# Antibody Fv variants against a bacterial DUF427 domain-containing protein

Target sequence: MSKPRLQPGPDHPITITPTGGRVTVTAGGTVVADTANALTLQEASYPPVQYIPLADVDRSLLTRSDKQTYCPYKGDAGYYSLPGAADAVWEYTDPYDAVAGIRGHVAFYPDKVELRIADRTAAG

Starting Fv, with heavy and light chains each numbered sequentially: VH: QVQLVQSGAEVKKPGASVKVSCKASGYTSTSYMINWMRQAPGQGLEWMGWIKRYDGNTKYADKFQGRVTFTLDTSISTAYMELSRLRSDDTAVYYCARLVPPPDYWGMYWGQGTLVTVSS VL: DVVMTQSPLSLPVTLGQPASISCRSSQSVTIIDVDKHLHWYLQKPGQSPQLLIYKGSNRASGVPDRFSGSGSGTDFTLKISRVEAEDVGVYYCMQDLHLPYTFGQGTKLEIK

A model of the two together, with the target as the first chain:
Amino acid sequence: MSKPRLQPGPDHPITITPTGGRVTVTAGGTVVADTANALTLQEASYPPVQYIPLADVDRSLLTRSDKQTYCPYKGDAGYYSLPGAADAVWEYTDPYDAVAGIRGHVAFYPDKVELRIADRTAAG
Amino acid sequence: QVQLVQSGAEVKKPGASVKVSCKASGYTSTSYMINWMRQAPGQGLEWMGWIKRYDGNTKYADKFQGRVTFTLDTSISTAYMELSRLRSDDTAVYYCARLVPPPDYWGMYWGQGTLVTVSS
Amino acid sequence: DVVMTQSPLSLPVTLGQPASISCRSSQSVTIIDVDKHLHWYLQKPGQSPQLLIYKGSNRASGVPDRFSGSGSGTDFTLKISRVEAEDVGVYYCMQDLHLPYTFGQGTKLEIK
């Protein structure tokens, strides 16, 4: 059973570029992630999203969730919870080819964490 | 958790201007898009436009073009909506709302609303 | 502008019974039957709107599973399997594919 799929294009562009600076994620004062290797995903007219290598996340703070969502441009997303913040983290574990660069990366709801990008970066 | 807190109710005379503030608490450096809506008493919801935090670009619904201005003060995480040349039919509750971040770029979290009353 | 038409506009419901709200758009709000730019909000008395259903059928965080959405293209439905007292308020569908973004007129759900 295949899910409907769309390709990014002029009507719905997606680009992935290196953020180019240090990205730090904290939750309740605890450092969840700290990386120089984040990616910035730009999609359509939406605000940019930081994708952080899972290897740079403190995985002892992640609890797997049963939540799943589907994006026809990016694929299936799975979720993790942080202490005190349910479903705060998502991951496209098998992203479609057009966004393959976010494989092995996670993103964070800005409502549920504090995400800082170093001031000297050009991204964002 | 991010909250949107709006400025208090205002009473204005026709012809005046009003500026409503919308402060985001808990926001990080991640850019957001702020939408503005209004709801006249006993009526439905009306979209006024948006402003993108990361580049300051705006879109105004044609009905409000020329009377509304959206601005940002990023140093205090605050968005503003200014509506000029007020008329009695501008009496409404004005809402700011921000998009739910990805992967769910579709829904909005709304501020508590600001009642603006325009009366002579 | 895309006109969003809700039916019914007034919906008295006996506690514990199902409810159904229709939303029809004057243009498709779906990209290739997949990307559905149709969302449902509930405005409880004295409150700001809160998101219930996004992208046609997905429940927002914290929304009980008695709420469900379906539809595609121009015709969408919100269903409540068993209405509870806390479900009272005005329900709005909203499209964000075509500028300007537009809302339905609202459906006022009341007990009785």
């Amino acid at each position: 059973m295949s899910k409907p799929r769309l390709q990014p294009g002029p009507d719905h562009p997606i680009t992935i570029t290196p953020t180019g600076g240090r990205v730090t994620v904290t939750a309740g004062g605890t450092v969840v992630a700290d990386t120089a290797n984040a990616l910035t995903l730009q999609e359509a007219s939406y605000p940019p999203v930081q994708y952080i290598p899972l290897a740079d996340v403190d995985r002892s703070l992640l609890t797997r969730s049963d939540k799943q969502t589907y994006c026809p441009y990016k694929g299936d997303a799975g979720y993790y919870s942080l202490p005190g913040a349910a479903d705060a983290v998502w991951e496209y574990t098998d992203p479609y080819d057009a966004v393959a660069g976010i494989r092995g990366h996670v993103a964070f709801y800005p409502d549920k964490v504090e995400l800082r990008i170093a001031d000297r970066t050009a991204a964002g | 958790q991010v909250q949107l807190v709006q400025s208090g109710a205002e009473v204005k005379k026709p012809g005046a201007s009003v500026k409503v503030s919308c402060k985001a608490s808990g926001y990080t450096s991640t850019s957001y898009m702020i939408n503005w809506m209004r709801q006249a008493p006993g009526q439905g919801l009306e979209w006024m436009g948006w402003i993108k935090r990361y580049d300051g670009n705006t879109k105004y619904a044609d009905k409000f073009q020329g009377r509304v201005t959206f601005t940002l003060d990023t140093s205090i995480s605050t968005a503003y909506m200014e509506l000029s040349r007020l008329r009695s039919d501008d009496t409404a509750v004005y809402y700011c709302a921000r998009l739910v971040p990805p992967p769910d770029y579709w829904g909005m979290y709304w501020g508590q609303g600001t009642l603006v009353t325009v009366s002579s | 502008d895309v006109v969003m038409t809700q039916s019914p506009l007034s919906l008295p419901v006996t506690l514990g019974q199902p409810a159904s709200i229709s939303c029809r758009s004057s243009q498709s709000v779906t990209i290739i039957d997949v990307d559905k730019h149709l969302h449902w909000y509930l405005q409880k008395p004295g409150q700001s709107p809160q998101l219930l259903i996004y992208k046609g059928s997905n429940r927002a965080s914290g929304v009980p599973d008695r709420f469900s959405g379906s539809g595609s293209g121009t015709d969408f439905t919100l269903k409540i399997s068993r209405v509870e007292a806390e479900d009272v308020g005005v329900y709005y569908c909203m499209q964000d594919l075509h500028l300007p973004y537009t809302f339905g007129q609202g459906t006022k759900l009341e007990i009785k």

Every structure and outcome here came from computational prediction, and none from an experiment.

## CDR-L1 and the heavy-chain loops

Step 1, heavy Y105S + light V34G, was predicted to be unfavorable for binding relative to the starting design. It removed an aromatic ring from CDR-H3 and a small hydrophobic side chain from CDR-L1. Neither design could be placed reliably on the target, so contacts could not explain the result. The start remained the working design.

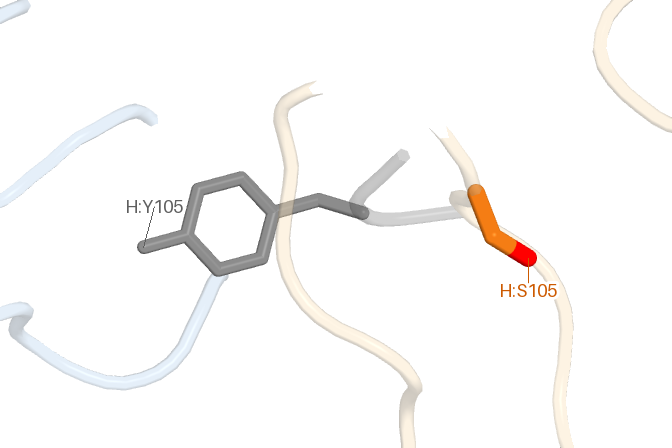
Heavy Y105S, with the old binder overlaid on the new pose, the old side chain gray and the new one orange; target residues, blue in other close-ups, are too distant to appear. Dashes in these pictures mark polar contacts in a single prediction; the text goes by what most predictions agree on, which may be fewer bonds.

With heavy T28R + light I32G in place at step 2, the modelled binder appeared to outbind the working design by a wide margin. It now took up a credible pose. In CDR-H1, heavy R28 lay against target D111 and K112 and hydrogen-bonded to the latter's backbone. In CDR-L1, light G32 only grazed target L6. A long, positive side chain plausibly suited the acidic target D111, and glycine may have relieved crowding, but their contributions were not separated. Both mutations were kept.

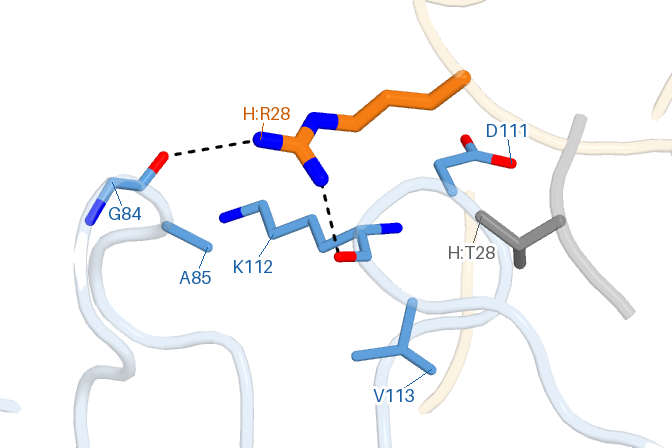
Heavy T28R near target D111, K112 and V113, with the old binder overlaid on the new pose.

## Around target S45, Y46 and P47

The heavy M33V variant of step 3, set against the working design, was a weaker predicted binder. This CDR-H1 position touched target P47 with either side chain, but heavy K52 lost its hydrogen bond to the target S45 backbone. New contacts from heavy P102 and light K55 to target Y46 did not compensate. Short, beta-branched valine may have fitted this target loop less well than flexible methionine, which stayed.

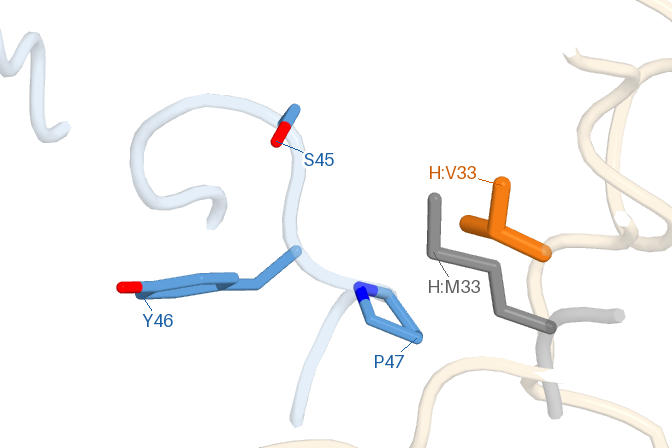
Heavy M33V beside target S45, Y46 and P47.

At step 4, heavy K52W made the binder far inferior to the working design in predicted binding. The CDR-H2 lysine had donated a hydrogen bond to the target S45 backbone, whereas tryptophan lay across target S45, Y46 and P47. Heavy M33 lost target P47, and heavy R98 lost its salt bridge to target D111. The bulky ring probably made its contacts by displacing others, and it was dropped.

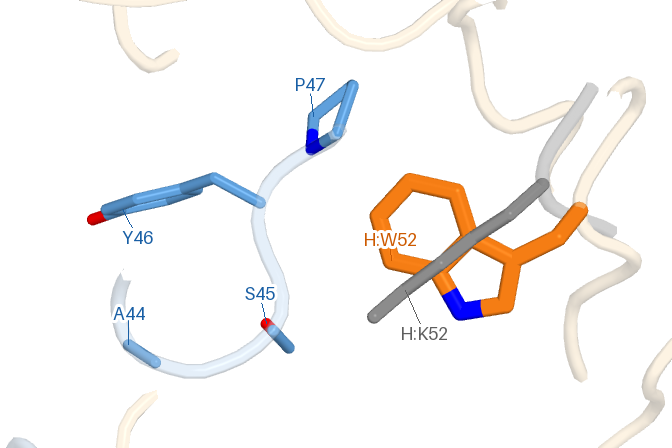
Heavy K52W beside target A44, S45, Y46 and P47.

In step 5, the complex with heavy P101V + Y105S was computed to hold together more tightly than that of the working design. In CDR-H3, heavy P101 had only brushed target Y109 and P110, while valine rested on target Y46. Heavy position 105 had no lasting contact either way. Heavy M33 also reached target Y46, and heavy Y54 met target T40 with a hydrogen bond. In exchange, heavy K52 lost its bond to target S45, and heavy P103 left target Y79 and Y109. Valine may have offered the target tyrosine a better hydrophobic partner, though its effect was not isolated. Both mutations were carried forward.

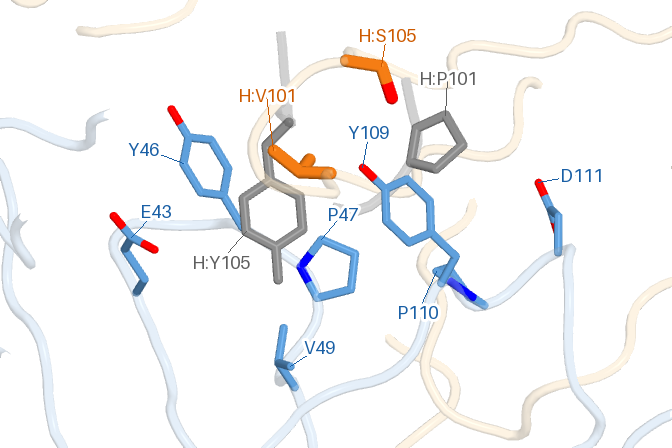
Heavy P101V + Y105S, with target residues including Y46, P47, Y109 and P110.

## Along target P110 to I117

Step 6, heavy S29F + T30I, was neutral for predicted binding. In CDR-H1, heavy S29 had sat against target P110, while phenylalanine only skimmed target P110, L115 and R116. Heavy I30 lost the threonine's faint contacts with target L115 to I117. Heavy Y32 gained target P48, L115 and I117, but heavy Y54 lost target I117 and its hydrogen bond to target T40. These shifts seemed to cancel, and the working design stood.

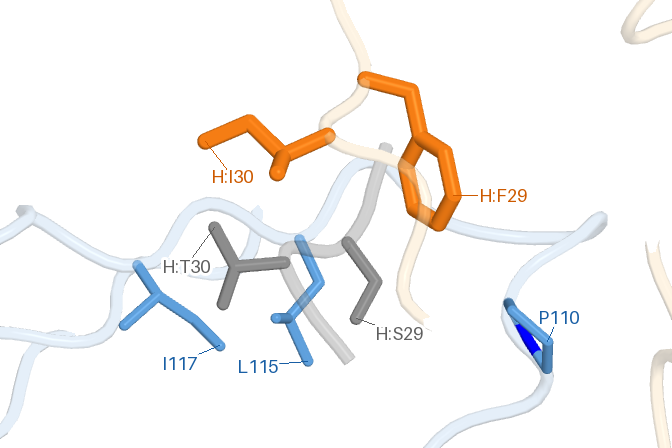
Heavy S29F + T30I near target P110, L115 and I117, with the old binder overlaid on the new pose.

With heavy R98Y in place at step 7, the binder was predicted to underperform the working design. The arginine at the base of CDR-H3 had formed a salt bridge with target D111, whereas uncharged tyrosine found no stable partner. Heavy M33 also lost target Y46, and heavy Y54 its bond to target T40. The missing charge pair was the likeliest cause, and arginine was retained.

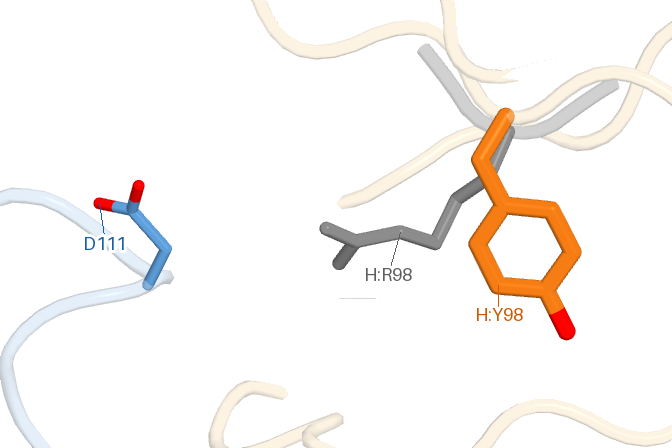
Heavy R98Y and target D111.

The heavy Y109K variant of step 8 was modelled as equivalent to the working design in binding. This tyrosine, at the other end of CDR-H3, had only marginal contact with target D111. Lysine formed no persistent contact despite its complementary charge, and light K55 lost its hydrogen bond to target Y46. Simply placing a positive charge near the aspartate seemed insufficient, and the mutation was not kept.

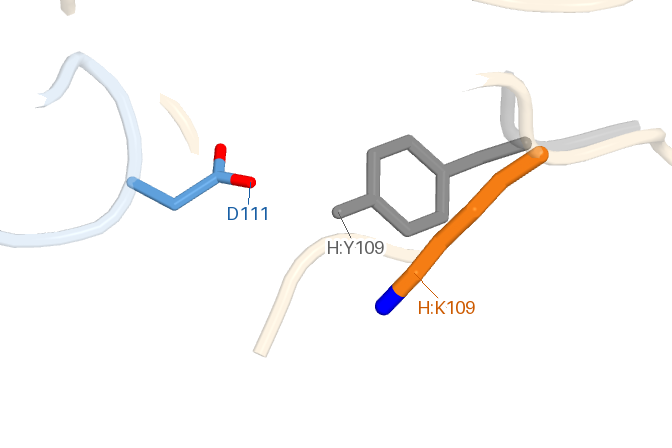
Heavy Y109K and target D111.

## CDR-H3 and CDR-H2

At step 9, heavy W106P left the binder inferior to the working design in expected binding. The CDR-H3 tryptophan had leaned on target Y46, a contact proline did not maintain. Heavy W50 lost target S45 and heavy Y54 lost target T40, although heavy V2 gained target D111. Besides removing an aromatic surface, proline may have constrained the loop unhelpfully. Tryptophan stayed.

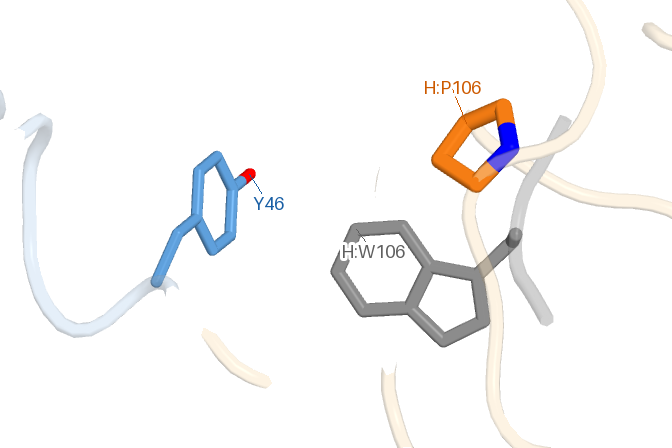
Heavy W106P and target Y46.

In step 10, the target and the heavy D55H variant were predicted to associate more tightly than the working design's complex. Neither side chain at this CDR-H2 position engaged the target consistently, so direct contacts did not explain the gain. Elsewhere, heavy M33 gained target S45, heavy K52 gained target P48, and heavy L99 gained target Y46. Heavy S29 left target P110, heavy W106 left target Y46, and light D35 lost a hydrogen bond to target H12. Removing the negative charge may have let the loops settle differently. Heavy D55H joined the working design.

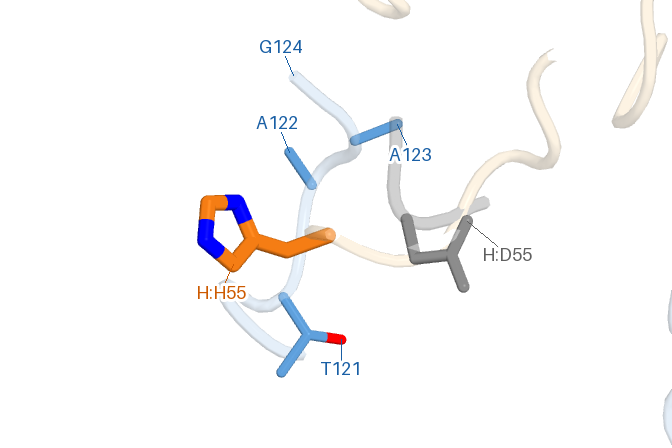
Heavy D55H with target T121, A122, A123 and G124.

## CDR-L1 and the heavy residues facing target Y46

Step 11, light D35A, was computed to be unfavorable for binding. The CDR-L1 aspartate had nestled against target Y73 and hydrogen-bonded to it. Alanine, whose side chain cannot accept such a bond, merely grazed target L6. Heavy P103 also lost target Y79, and light K55 its bond to target Y46. The aspartate probably served as a polar anchor, and it was retained.

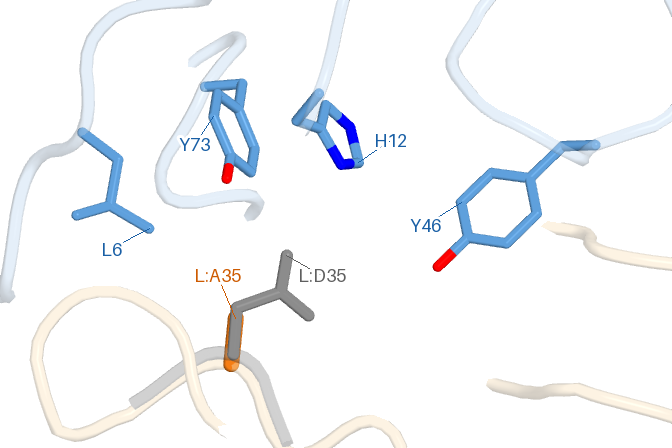
Light D35A among target L6, H12, Y46 and Y73.

With heavy L99Y + light D35F in place at step 12, the modelled binder fell far short of the working design. In CDR-H3, heavy Y99 touched target Y46 and P47 as leucine had. Light F35 spread over target H12, P72 and Y73 but gave up the hydrogen bond. Heavy W106 and light H37 picked up target Y46, while light K55 lost its bond to that residue and heavy K52 lost target P48. Crowding by tyrosine, loss of the polar anchor, or both could have been responsible. Neither mutation was kept.

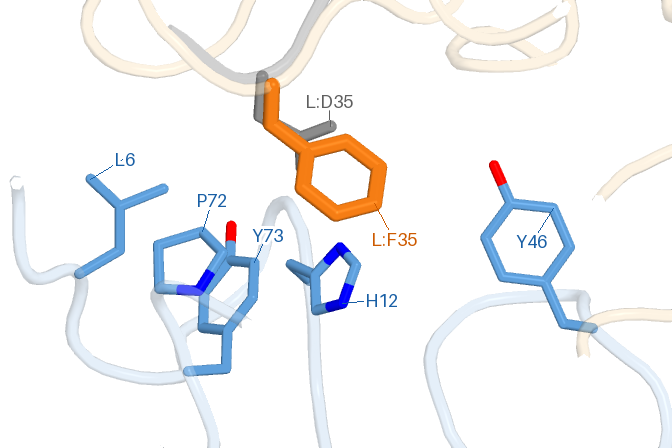
Light D35F among target L6, H12, Y46, P72 and Y73.

The heavy M33I + light V34L variant of step 13, set against the working design, was a much weaker predicted binder. Heavy M33 had covered target S45, Y46 and P47, and light V34 had fitted against target P4 and L6. The variant could not be positioned reliably, leaving no new contacts to interpret. A poor fit for beta-branching at heavy position 33 would agree with step 3, but the larger leucine could also have contributed. Both mutations were discarded.

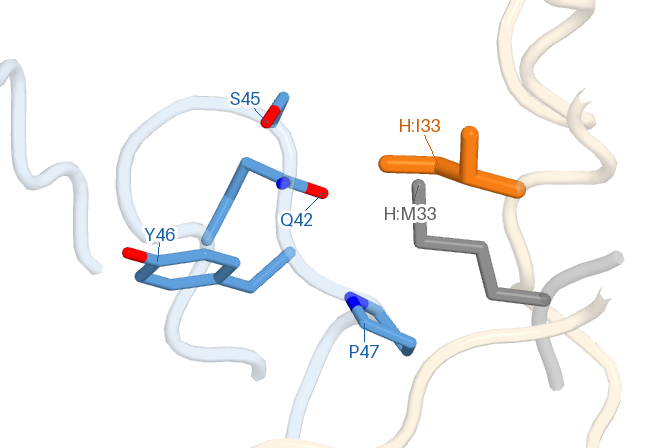
Heavy M33I with target Q42, S45, Y46 and P47.

## CDR-H2 and the middle of CDR-H3

At step 14, heavy Y54T + D104G made the binder inferior to the working design in computed binding. In CDR-H2, heavy Y54 had spanned target T40, P48 and I117, whereas the smaller threonine scarcely reached target Q42 and P48. In CDR-H3, glycine removed the aspartate's salt bridge to target K67 and hydrogen bond to target Y109. Heavy V101 lost target P47 and light Y101 lost packing against target S45, though heavy W106 regained target Y46. Either truncation could have accounted for the decline, and both were dropped.

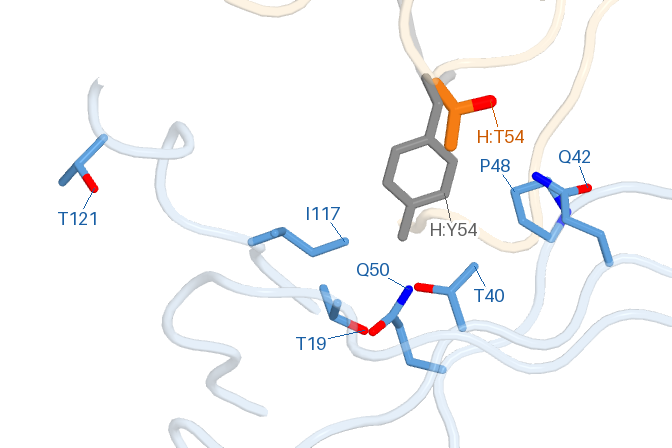
Heavy Y54T, with target residues including T40, Q42, P48 and I117.

In step 15, the complex with heavy I51Q + P103V was predicted to be far looser than that of the working design. Heavy position 51, in CDR-H2, had no regular target contact before or after. Heavy P103 had rested on target Y79 and W90, while valine met target W90 and Y109. Heavy V101 moved to that same pair, abandoning target Y46 and P47. Heavy K52 lost target P48, and heavy S29 regained target P110. Proline may have held CDR-H3 in shape, or polar glutamine may have disturbed packing within the antibody. The pair was not adopted.

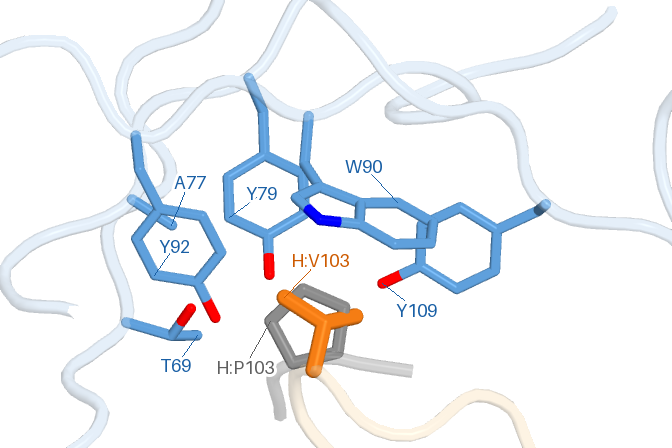
Heavy P103V, with target residues including Y79, W90 and Y109.

## The interface as a whole

The highest-ranked variant was the working design from step 10, carrying heavy T28R + D55H + P101V + Y105S and light I32G. It was predicted to bind far better than the start, with a confidently modelled interface.

Final sequence: VH: QVQLVQSGAEVKKPGASVKVSCKASGYRSTSYMINWMRQAPGQGLEWMGWIKRYHGNTKYADKFQGRVTFTLDTSISTAYMELSRLRSDDTAVYYCARLVVPPDSWGMYWGQGTLVTVSS VL: DVVMTQSPLSLPVTLGQPASISCRSSQSVTIGDVDKHLHWYLQKPGQSPQLLIYKGSNRASGVPDRFSGSGSGTDFTLKISRVEAEDVGVYYCMQDLHLPYTFGQGTKLEIK

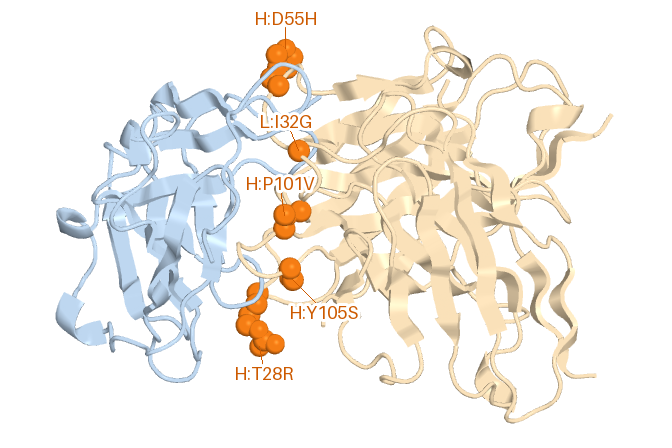
The whole final complex, with the target pale blue, the binder pale orange and side chains that differ from the start as orange spheres.

The predictions favored a binder that enclosed the target loop from S45 to P48. Moderately sized hydrophobic side chains at heavy M33, L99 and V101 covered target Y46 and P47. Around them, heavy K52 hydrogen-bonded to the target Y46 backbone, light K55 to target Y46, and light Y101 to target S45. The aromatic heavy Y32 and Y54 extended this surface to target I117.

Farther out, they favored matched charges, with heavy R98 opposite target D111 and heavy D104 opposite target K67. Heavy P102 and P103 supplied rigid rings against target Y109, Y79 and W90. In CDR-L1, the preferred arrangement put compact light V34 against target P4 and L6, and a hydrogen-bond acceptor, light D35, at target Y73. Heavy R28 with light G32, and separately heavy H55, were also favored, although none was among the main final contacts.

The predictions argued against a bulky ring at heavy 52, beta-branching at heavy 33, proline at heavy 106, and removing the polar anchors at heavy 98 or light 35. Enlarging heavy L99, shortening heavy Y54 or D104, and replacing heavy I51, heavy P103 or light V34 also fared poorly, though each was tested only in a pair.